# Reading a Nanobody Interface on Antitoxin HicB, One Replacement at a Time

Target, antitoxin HicB from an unclassified planctomycete: MRIDVPEDIVVRAQANAAELRIALAVQLYADNRIDHTDACRLAGLNSTEMNRELVTRALSIQQYPPPTARAQSA

Starting binder, a nanobody, with each chain numbered sequentially from its first residue: QVQLVESGGGVVQPGRSLRLSCAASGSIRRIHLMGWYRQAPGKQRELVASILPIINKINYADSVKGRFTISRDNSKNTMYLQMNSLKPEDTAVYYCYALVTLKDSSPIDDLKDYWGQGTQVTVSS

In silico complex, binder last:
């Protein structure tokens, strides 16, 4: 399976194929669509690297959440 | 500044159970992941199980699913691995692993990993 990404979007995101694979793996794993082993294979990371990436992305979201995803109660 | 201390290893017969513990101590702001790795002689260290509390995930290696259970004490920085139906293939040194942020780190989200010294598990008749 191949995924074509519009070139203008790739340029604006300043992303490469490896970074896109990691982002895809993280999202599918977080959504319970794939397990940890599949996430490692998709991202091209070993288990320790994958775990660090998962934690790093979770910390980034908690510290600087997107405005629409942020819960603002009390 | 952080120490991980494993305990509970030993020699057991096939089909028996062991429970490993890992206590984390030191200047910990938050534990973001705790896990168990194992290394058999002549093999690479492999992930056995992990807990990622921030995203509410638990992972197991395929070879241990249904036999091992990882858990953690909510009131302590302690993790457990209940190992049931042990097989000779489970023989290895088991290492505790953690990803943490430290109380006085700069930047505050600086993520550090730590390893325990390991505990031997031997499954033999």
């Amino acid at each position: 399976m191949r995924i074509d990404v519009p070139e203008d979007i790739v340029v604006r995101a300043q992303a490469n194929a490896a970074e896109l694979r990691i982002a895809l793996a993280v999202q599918l794993y977080a959504d319970n669509r794939i397990d940890h082993t599949d996430a490692c294979r998709l991202a091209g990371l070993n288990s320790t690297e994958m775990n660090r990436e998962l934690v790093t992305r979770a910390l980034s979201i908690q510290q600087y959440p997107p405005p629409t995803a942020r819960a603002q109660s009390a | 500044q952080v120490q991980l201390v494993e305990s509970g290893g030993g020699v057991v017969q096939p089909g028996r159970s062991l429970r490993l513990s890992c206590a984390a101590s030191g200047s910990i702001r938050r534990i973001h992941l705790m896990g168990w790795y194992r290394q058999a002689p002549g093999k690479q260290r492999e992930l056995v199980a992990s807990i990622l509390p921030i995203i509410n995930k638990i992972n197991y290696a395929d070879s241990v699913k249904g036999r091992f259970t990882i858990s953690r004490d909510n009131s302590k920085n302690t993790m457990y691995l209940q190992m049931n139906s042990l097989k000779p293939e489970d023989t290895a040194v088991y290492y505790c692993y953690a990803l943490v942020t430290l109380k006085d780190s700069s930047p505050i989200d600086d993520l550090k990993d730590y390893w325990g010294q390991g505990t031997q598990v031997t499954v033999s008749s």

Every structure and every binding effect described here is computed, not measured.

## Trial 1: D109Y

Q: The binder's D109, in CDR3, only grazes L59 and Q63 of the target. What happens when this small acidic residue becomes a large aromatic one?

A: The calculation is neutral, so the working design stays as it is. Y109 now rests against the target's L59, a firmer contact than the aspartate has. The extra aromatic surface probably adds little at what looks like the edge of the interface.

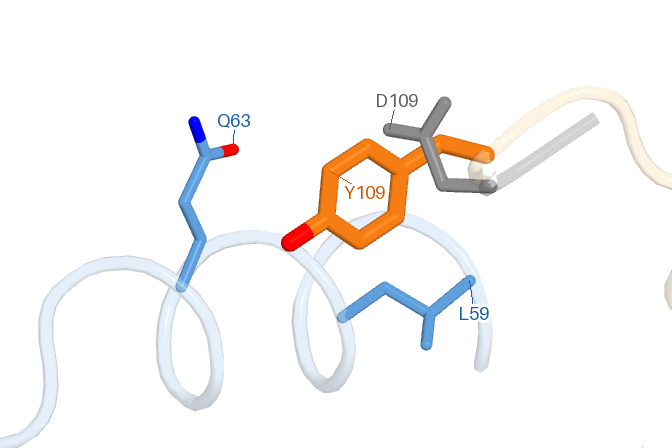
Close-up of D109Y with the target's L59 and Q63; the old side chain is gray, the new one orange and the target's residues blue. Dashes in these pictures mark polar contacts in a single prediction; only those that persist from model to model count as bonds in the text.

## Trial 2: L111K

Q: Also in CDR3, the binder's L111 makes a hydrogen bond from its backbone to the target's R52, and its side chain lies against the target's V55. Can lysine take over here?

A: L111K is disfavored by the calculation, and the working design is unchanged. The model finds no placement for K111 that can be trusted, so its new contacts are unknown. A likely reason is charge: lysine is positive, like nearby R52, and it gives up the greasy side chain that suits V55.

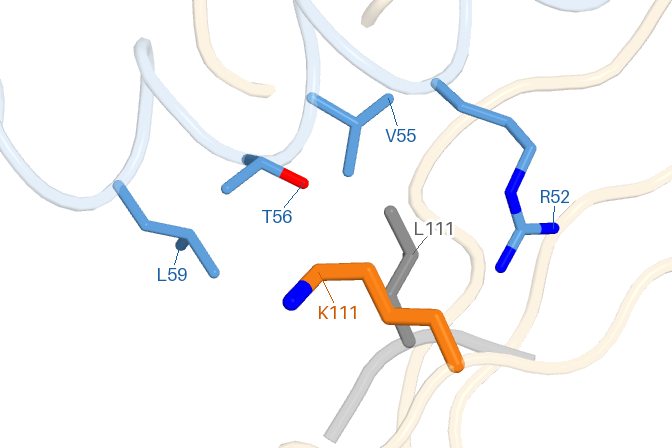
Close-up of L111K with the target's R52, V55, T56 and L59.

## Trial 3: L99K

Q: The binder's L99, in CDR3, sits against three residues of one target helix: N51, R52 and V55. How does a long, charged side chain fare in its place?

A: The calculation disfavors it, and leucine stays in the working design. K99 has no reliable modelled position, so its contacts cannot be read. Lysine probably suits this place poorly because it brings a positive charge close to R52 and lacks leucine's compact, greasy shape.

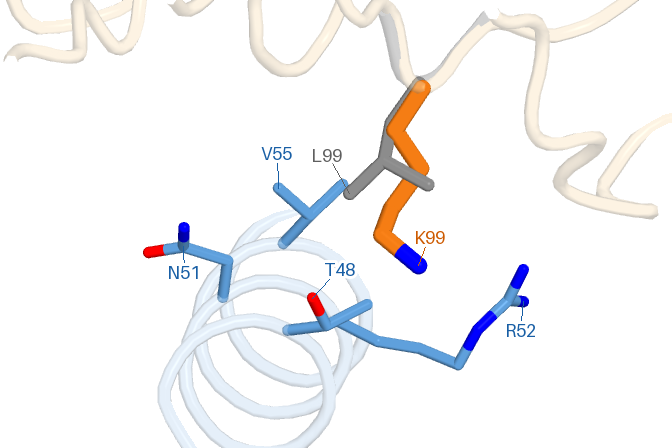
Close-up of L99K, laid onto the earlier design's pose, with the target's T48, N51, R52 and V55.

## Trial 4: L52G

Q: In CDR2, the binder's L52 leans on the target's L54. Glycine has no side chain to offer. How much does that cost?

A: Almost nothing, by this calculation: L52G comes out level with the working design, which keeps its leucine. The pose around G52 is not dependable, so caution is due. Still, the contact between the two leucines may contribute little to predicted binding.

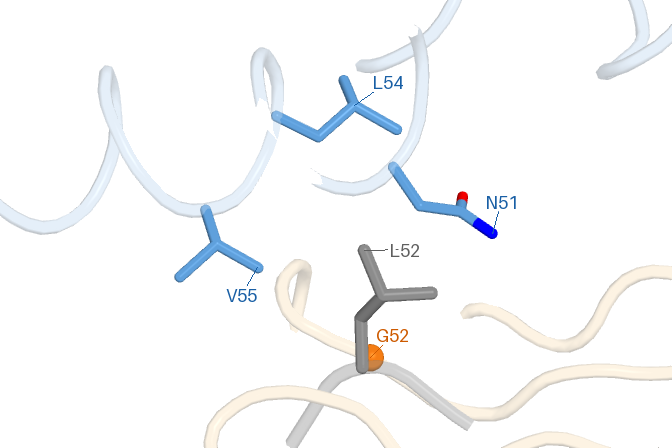
Close-up of L52G with the target's N51, L54 and V55.

## Trial 5: K57F

Q: The binder's K57, in CDR2, is busy. It hydrogen-bonds to the backbone of the target's Y29 and to N32, and lies along Y29 and A30. Can phenylalanine replace it?

A: This replacement is disfavored by the calculation, so K57 remains. No trustworthy position emerges for F57, and the contacts therefore cannot say why. One possibility is that a bulky, rigid ring is simply a poor fit here.

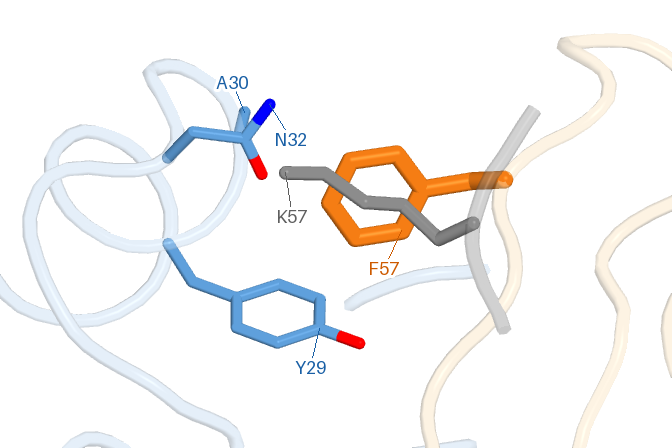
Close-up of K57F with the target's Y29, A30 and N32.

## Trial 6: L33F

Q: The binder's L33, in CDR1, touches N51 and V55 on the target. What does exchanging it for the larger, aromatic phenylalanine do?

A: L33F is favored by the calculation and joins the working design. F33 rests against N51, while its contact with V55 is no longer seen. Nearby, the binder's Y37 now meets the target's S47, but K57 loses its hydrogen bonds to the Y29 backbone and N32, and N59 loses one to Y29. The contact list alone does not explain the gain; the broader aromatic surface may help.

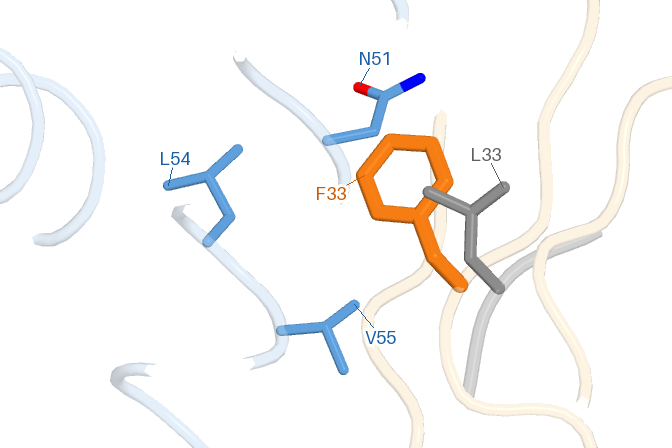
Close-up of L33F with the target's N51, L54 and V55.

## Trial 7: N59I

Q: In the updated working design, the binder's N59, in CDR2, lies against the target's Y29 and hydrogen-bonds to N32. Isoleucine is greasy and cannot form that bond through its side chain. Does it matter?

A: Very much: N59I is strongly disfavored by the calculation, and asparagine stays. The model offers no dependable placement for I59. The likely cause is lost polarity, since asparagine can bond to N32 and isoleucine cannot.

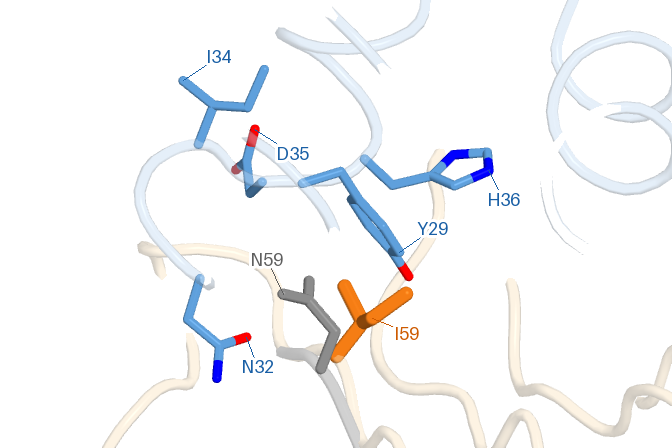
Close-up of N59I, laid onto the earlier design's pose, with the target's Y29, N32, I34, D35 and H36.

## Trial 8: I55L

Q: The binder's I55, in CDR2, presses on the target's A58. Leucine has the same atoms in a different arrangement. Is the swap harmless?

A: Not in this prediction. I55L is disfavored by the calculation and is set aside, even though the contacts look richer: L55 reaches both A30 and A58 of the target, and the binder's K57 regains its hydrogen bonds to the Y29 backbone and N32. Those contacts do not explain the result. The difference in side-chain shape may matter, but that is only a guess.

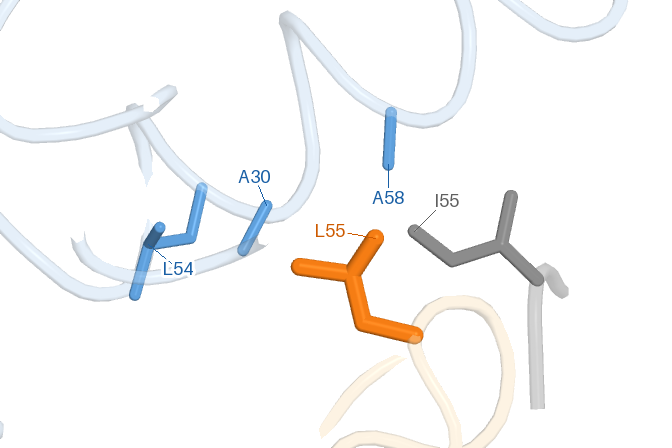
Close-up of I55L with the target's A30, L54 and A58.

## Trial 9: L99M

Q: Back to CDR3, where the binder's L99 still touches N51, R52 and V55 of the target. Methionine is also greasy, but longer and more flexible. Will it do?

A: The calculation strongly disfavors L99M, and the working design keeps L99. No reliable pose is found for M99. Because methionine carries no charge, charge cannot be the whole story at this position; leucine's particular shape probably counts too.

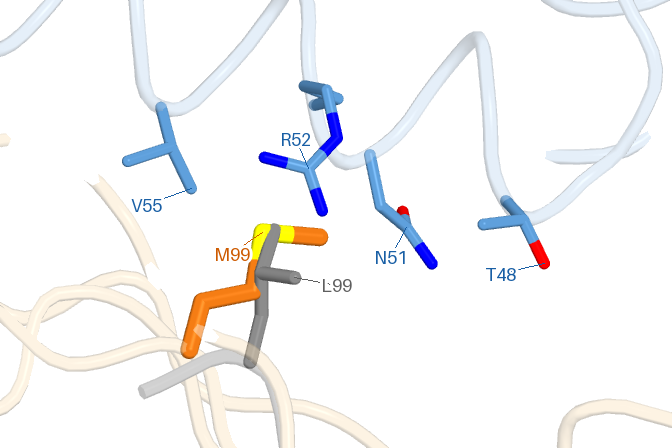
Close-up of L99M with the target's T48, N51, R52 and V55.

## Trial 10: L99F

Q: Same binder position, same starting contacts with N51, R52 and V55. What if the replacement is a flat aromatic ring?

A: L99F is another strongly disfavored change, and leucine is retained. Again the model cannot place the new side chain with confidence. Phenylalanine is greasy but bulkier than leucine, so a limit on size or shape is the likeliest reading.

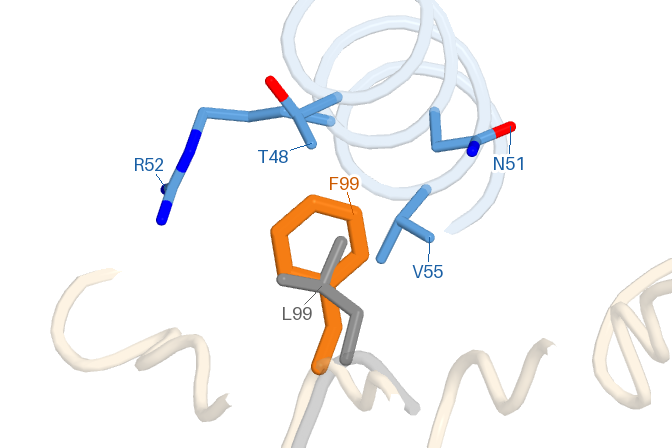
Close-up of L99F with the target's T48, N51, R52 and V55.

## Trial 11: I54M

Q: The binder's I54, in CDR2, covers A58, L59 and Q62 on the target. Methionine is another greasy residue, but unbranched. Does the calculation notice?

A: Hardly: the two versions rank alike, and I54 stays in the working design. M54 keeps the contacts with L59 and Q62 and drops the one with A58. Both side chains are greasy and of similar size, which probably explains the tolerance.

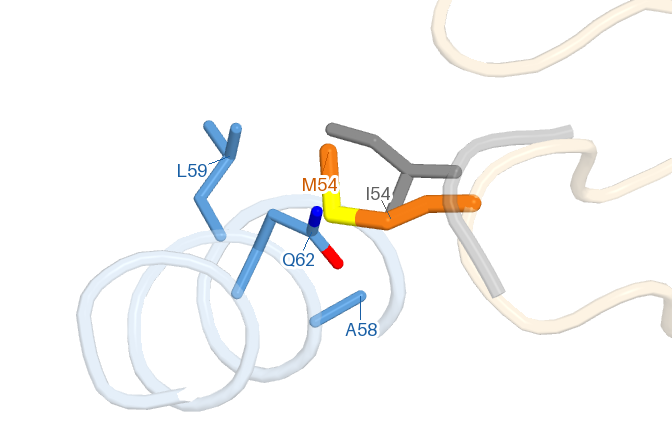
Close-up of I54M with the target's A58, L59 and Q62.

## Trial 12: H32W

Q: The binder's H32, in CDR1, rests on V55 and L59 of the target. Would tryptophan, the largest aromatic side chain, serve better on this greasy patch?

A: The prediction says no. H32W is disfavored by the calculation, and histidine remains. W32 has no position that the model supports firmly. Tryptophan's sheer size is the probable problem, though without a sound pose this stays tentative.

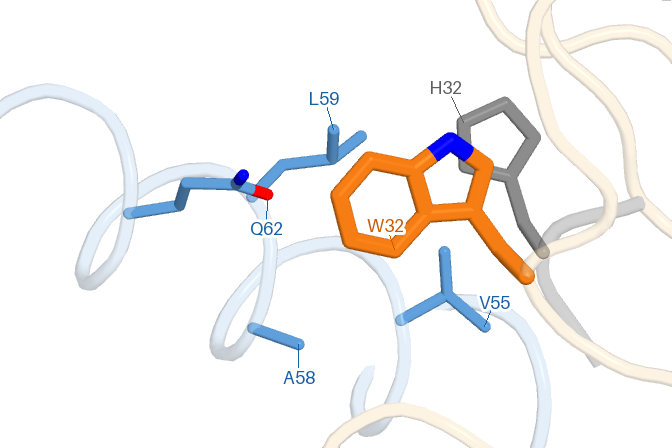
Close-up of H32W with the target's V55, A58, L59 and Q62.

## Trial 13: H32Y and I108P

Q: Two binder replacements arrive together. H32, in CDR1, touches the target's V55 and L59, and becomes tyrosine; I108, in CDR3, has no lasting contact with the target, and becomes proline. What does the pair do?

A: Together they are favored by the calculation, and both enter the working design. Y32 keeps the contacts with V55 and L59, and P108 now lies against L59 as well. In exchange, the binder's L99 loses its touch on V55. Added greasy contact around L59 may help, but the trial cannot say which replacement deserves the credit.

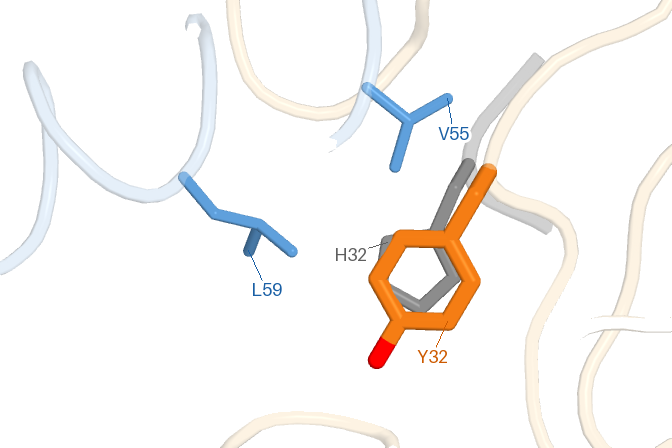
Close-up of H32Y with the target's V55 and L59.

## Trial 14: I55K and P107Y

Q: Another pair in the binder. I55, in CDR2, presses on the target's A58 and becomes lysine; P107, in CDR3, has no steady target contact and becomes tyrosine. Does the working design improve?

A: No, the pair is disfavored by the calculation and neither change is kept. K55 still touches A58, and Y107 finds no lasting partner. Around them, L99 regains V55 and P108 moves from L59 to T56, while L52 loses V55 and A58. A charged lysine against small, greasy A58 is a plausible cost, but the two effects cannot be separated.

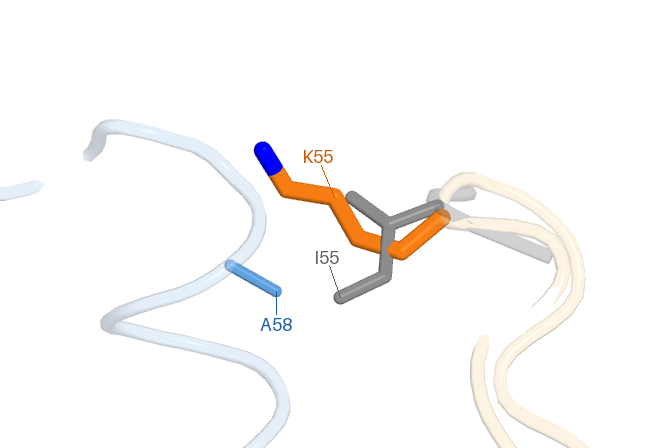
Close-up of I55K with the target's A58.

## Trial 15: K112S

Q: The binder's K112, in CDR3, brushes the target's R52, positive beside positive. Does a small, neutral serine bring relief?

A: The calculation registers no real difference, so K112 stays. S112 brushes R52 just as lightly. With so little contact either way, the like charges probably matter little here.

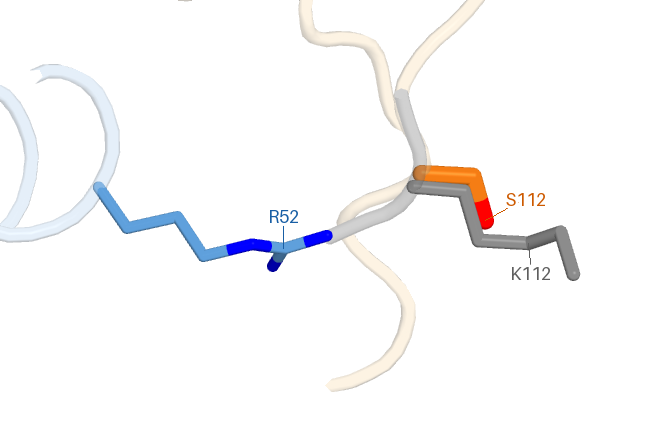
Close-up of K112S with the target's R52.

## Trial 16: K57L

Q: In the current working design, the binder's K57, in CDR2, lies against the target's A30 and hydrogen-bonds to N32. Leucine would surrender that bond. Is the trade worthwhile?

A: K57L is favored by the calculation and is carried forward. L57 rests on both Y29 and A30. Elsewhere in the binder, the backbone of I58 now hydrogen-bonds to N32, the side chain of N59 bonds to the backbone of I34, and L99 touches V55 again; L52 loses V55 and A58. A compact, greasy side chain probably suits A30 and the face of Y29 better than a charged one.

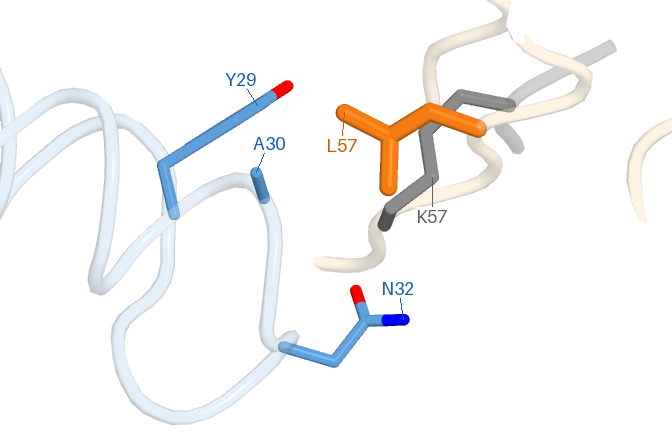
Close-up of K57L with the target's Y29, A30 and N32.

## Trial 17: L57R

Q: The binder's new L57 sits on Y29 and A30 of the target. Arginine brings back a positive charge, along with the ability to hydrogen-bond. What follows?

A: L57R is strongly disfavored by the calculation, and leucine holds its place. R57 does bond to the backbone of A30 and lies against that residue, but contact with Y29 goes. So do L52's contact with L54, the I58 backbone bond to N32 and N59's bond to the I34 backbone. A large, charged side chain is probably costly on this greasy spot, and one new bond does not make up for it.

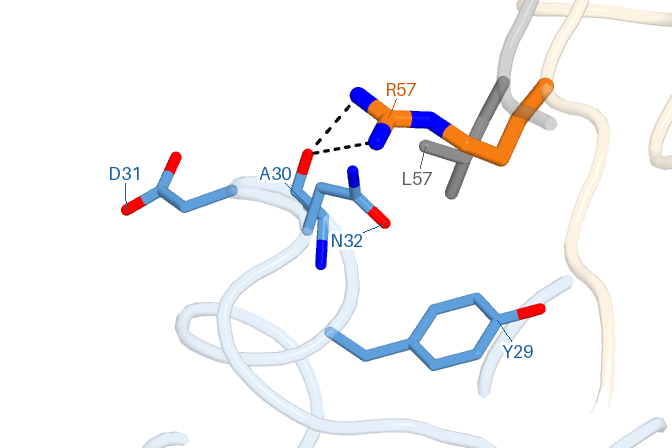
Close-up of L57R with the target's Y29, A30, D31 and N32.

## Trial 18: M34V and D109Y

Q: Here the binder's M34, in CDR1, becomes valine and D109, in CDR3, becomes tyrosine. Neither old residue has a steady contact with the target. Can the pair still shift the prediction?

A: Not noticeably: the result is level with the working design, which stays unchanged. V34 and Y109 make no steady target contacts either. The binder's L52 gains V55 while P108 loses L59, a small reshuffle that fits a neutral outcome.

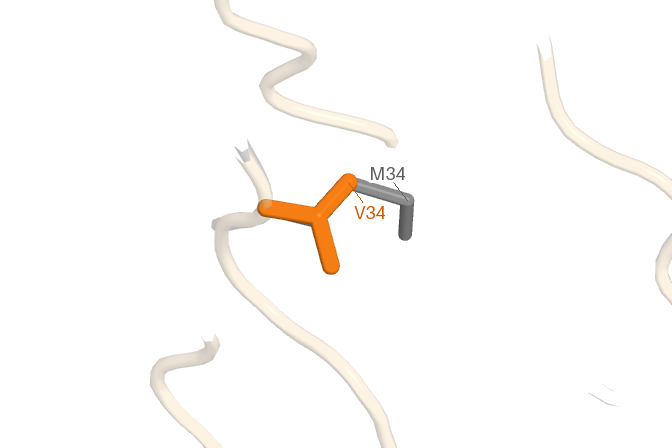
Close-up of M34V, with no target residue close enough to be drawn.

## Trial 19: P53T

Q: The binder's P53, in CDR2, has no lasting contact with the target, though its neighbors do. What does threonine change?

A: Very little, since P53T ranks on a par with the working design, and proline is kept. T53 also stays clear of the target. Around it, L52 gains V55 and N59 bonds to the backbone of H36, while I55 loses A58. These gains and losses may roughly cancel.

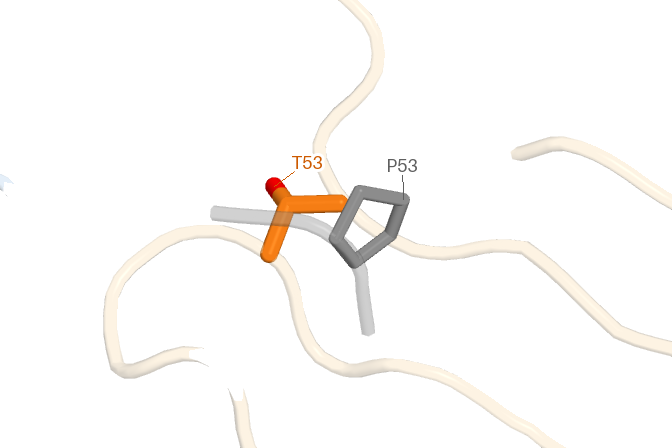
Close-up of P53T, with no target residue close enough to be drawn.

## The Best Design

The best design overall is the working design from trial 16, carrying H32Y, L33F, K57L and I108P. It is strongly favored by the calculation over the starting binder, and its modelled interface is held with moderate confidence.

Final binder: QVQLVESGGGVVQPGRSLRLSCAASGSIRRIYFMGWYRQAPGKQRELVASILPIINLINYADSVKGRFTISRDNSKNTMYLQMNSLKPEDTAVYYCYALVTLKDSSPPDDLKDYWGQGTQVTVSS

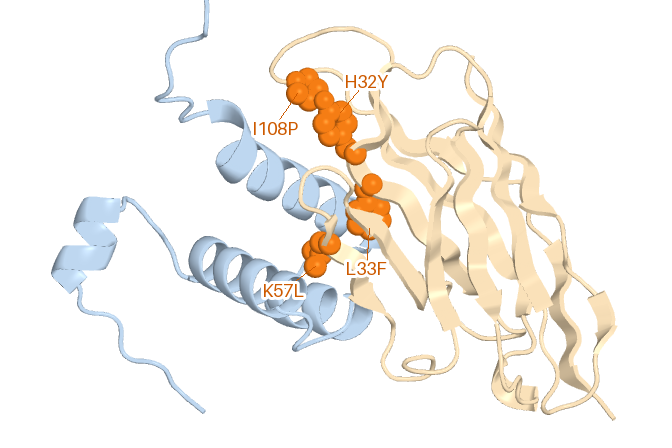
The whole final complex, with the target pale blue, the binder pale orange, and the side chains that differ from the start shown as orange spheres.

## What This Target Wants from a Binder

The predictions favor a greasy core with a few well-placed polar contacts. In CDR3, position 99 wants leucine against the target's N51, R52 and V55: lysine, methionine and phenylalanine are all disfavored, so greasiness alone is not enough. Leucine also looks preferable to lysine at 111, beside V55 and R52.

In CDR1, phenylalanine is favored over leucine at 33. At 32, tyrosine on V55 and L59 is promising, but it was tried only together with proline at 108, so its own share is unknown; tryptophan there is disfavored.

In CDR2, position 57 favors leucine on Y29 and A30 over lysine, and arginine is a poor replacement for that leucine. Phenylalanine, tried in an earlier design, does badly too. Position 59 needs a side chain that can hydrogen-bond around Y29, N32 and I34, and asparagine serves where isoleucine does not. Isoleucine at 55 is best left alone: leucine is disfavored, and so is lysine, though the latter came with a second change.

Other places are forgiving. Positions 52, 53, 54, 109 and 112 each accept a replacement with little predicted effect, which makes them reasonable sites for adjusting other properties.

Two charged contacts remain untested. The binder's D113 forms a modelled salt bridge with R52, which seems worth keeping. Its D62 lies near the target's D35 and D38, where like charges may repel, so a neutral or positive residue could be a sensible next question.

In short, the predictions favor compact greasy side chains on the helix around V55 and on A30, and asparagine near N32. They advise against added positive charge near R52 or A30, and against assuming that a bigger side chain, or a longer list of contacts, means stronger predicted binding.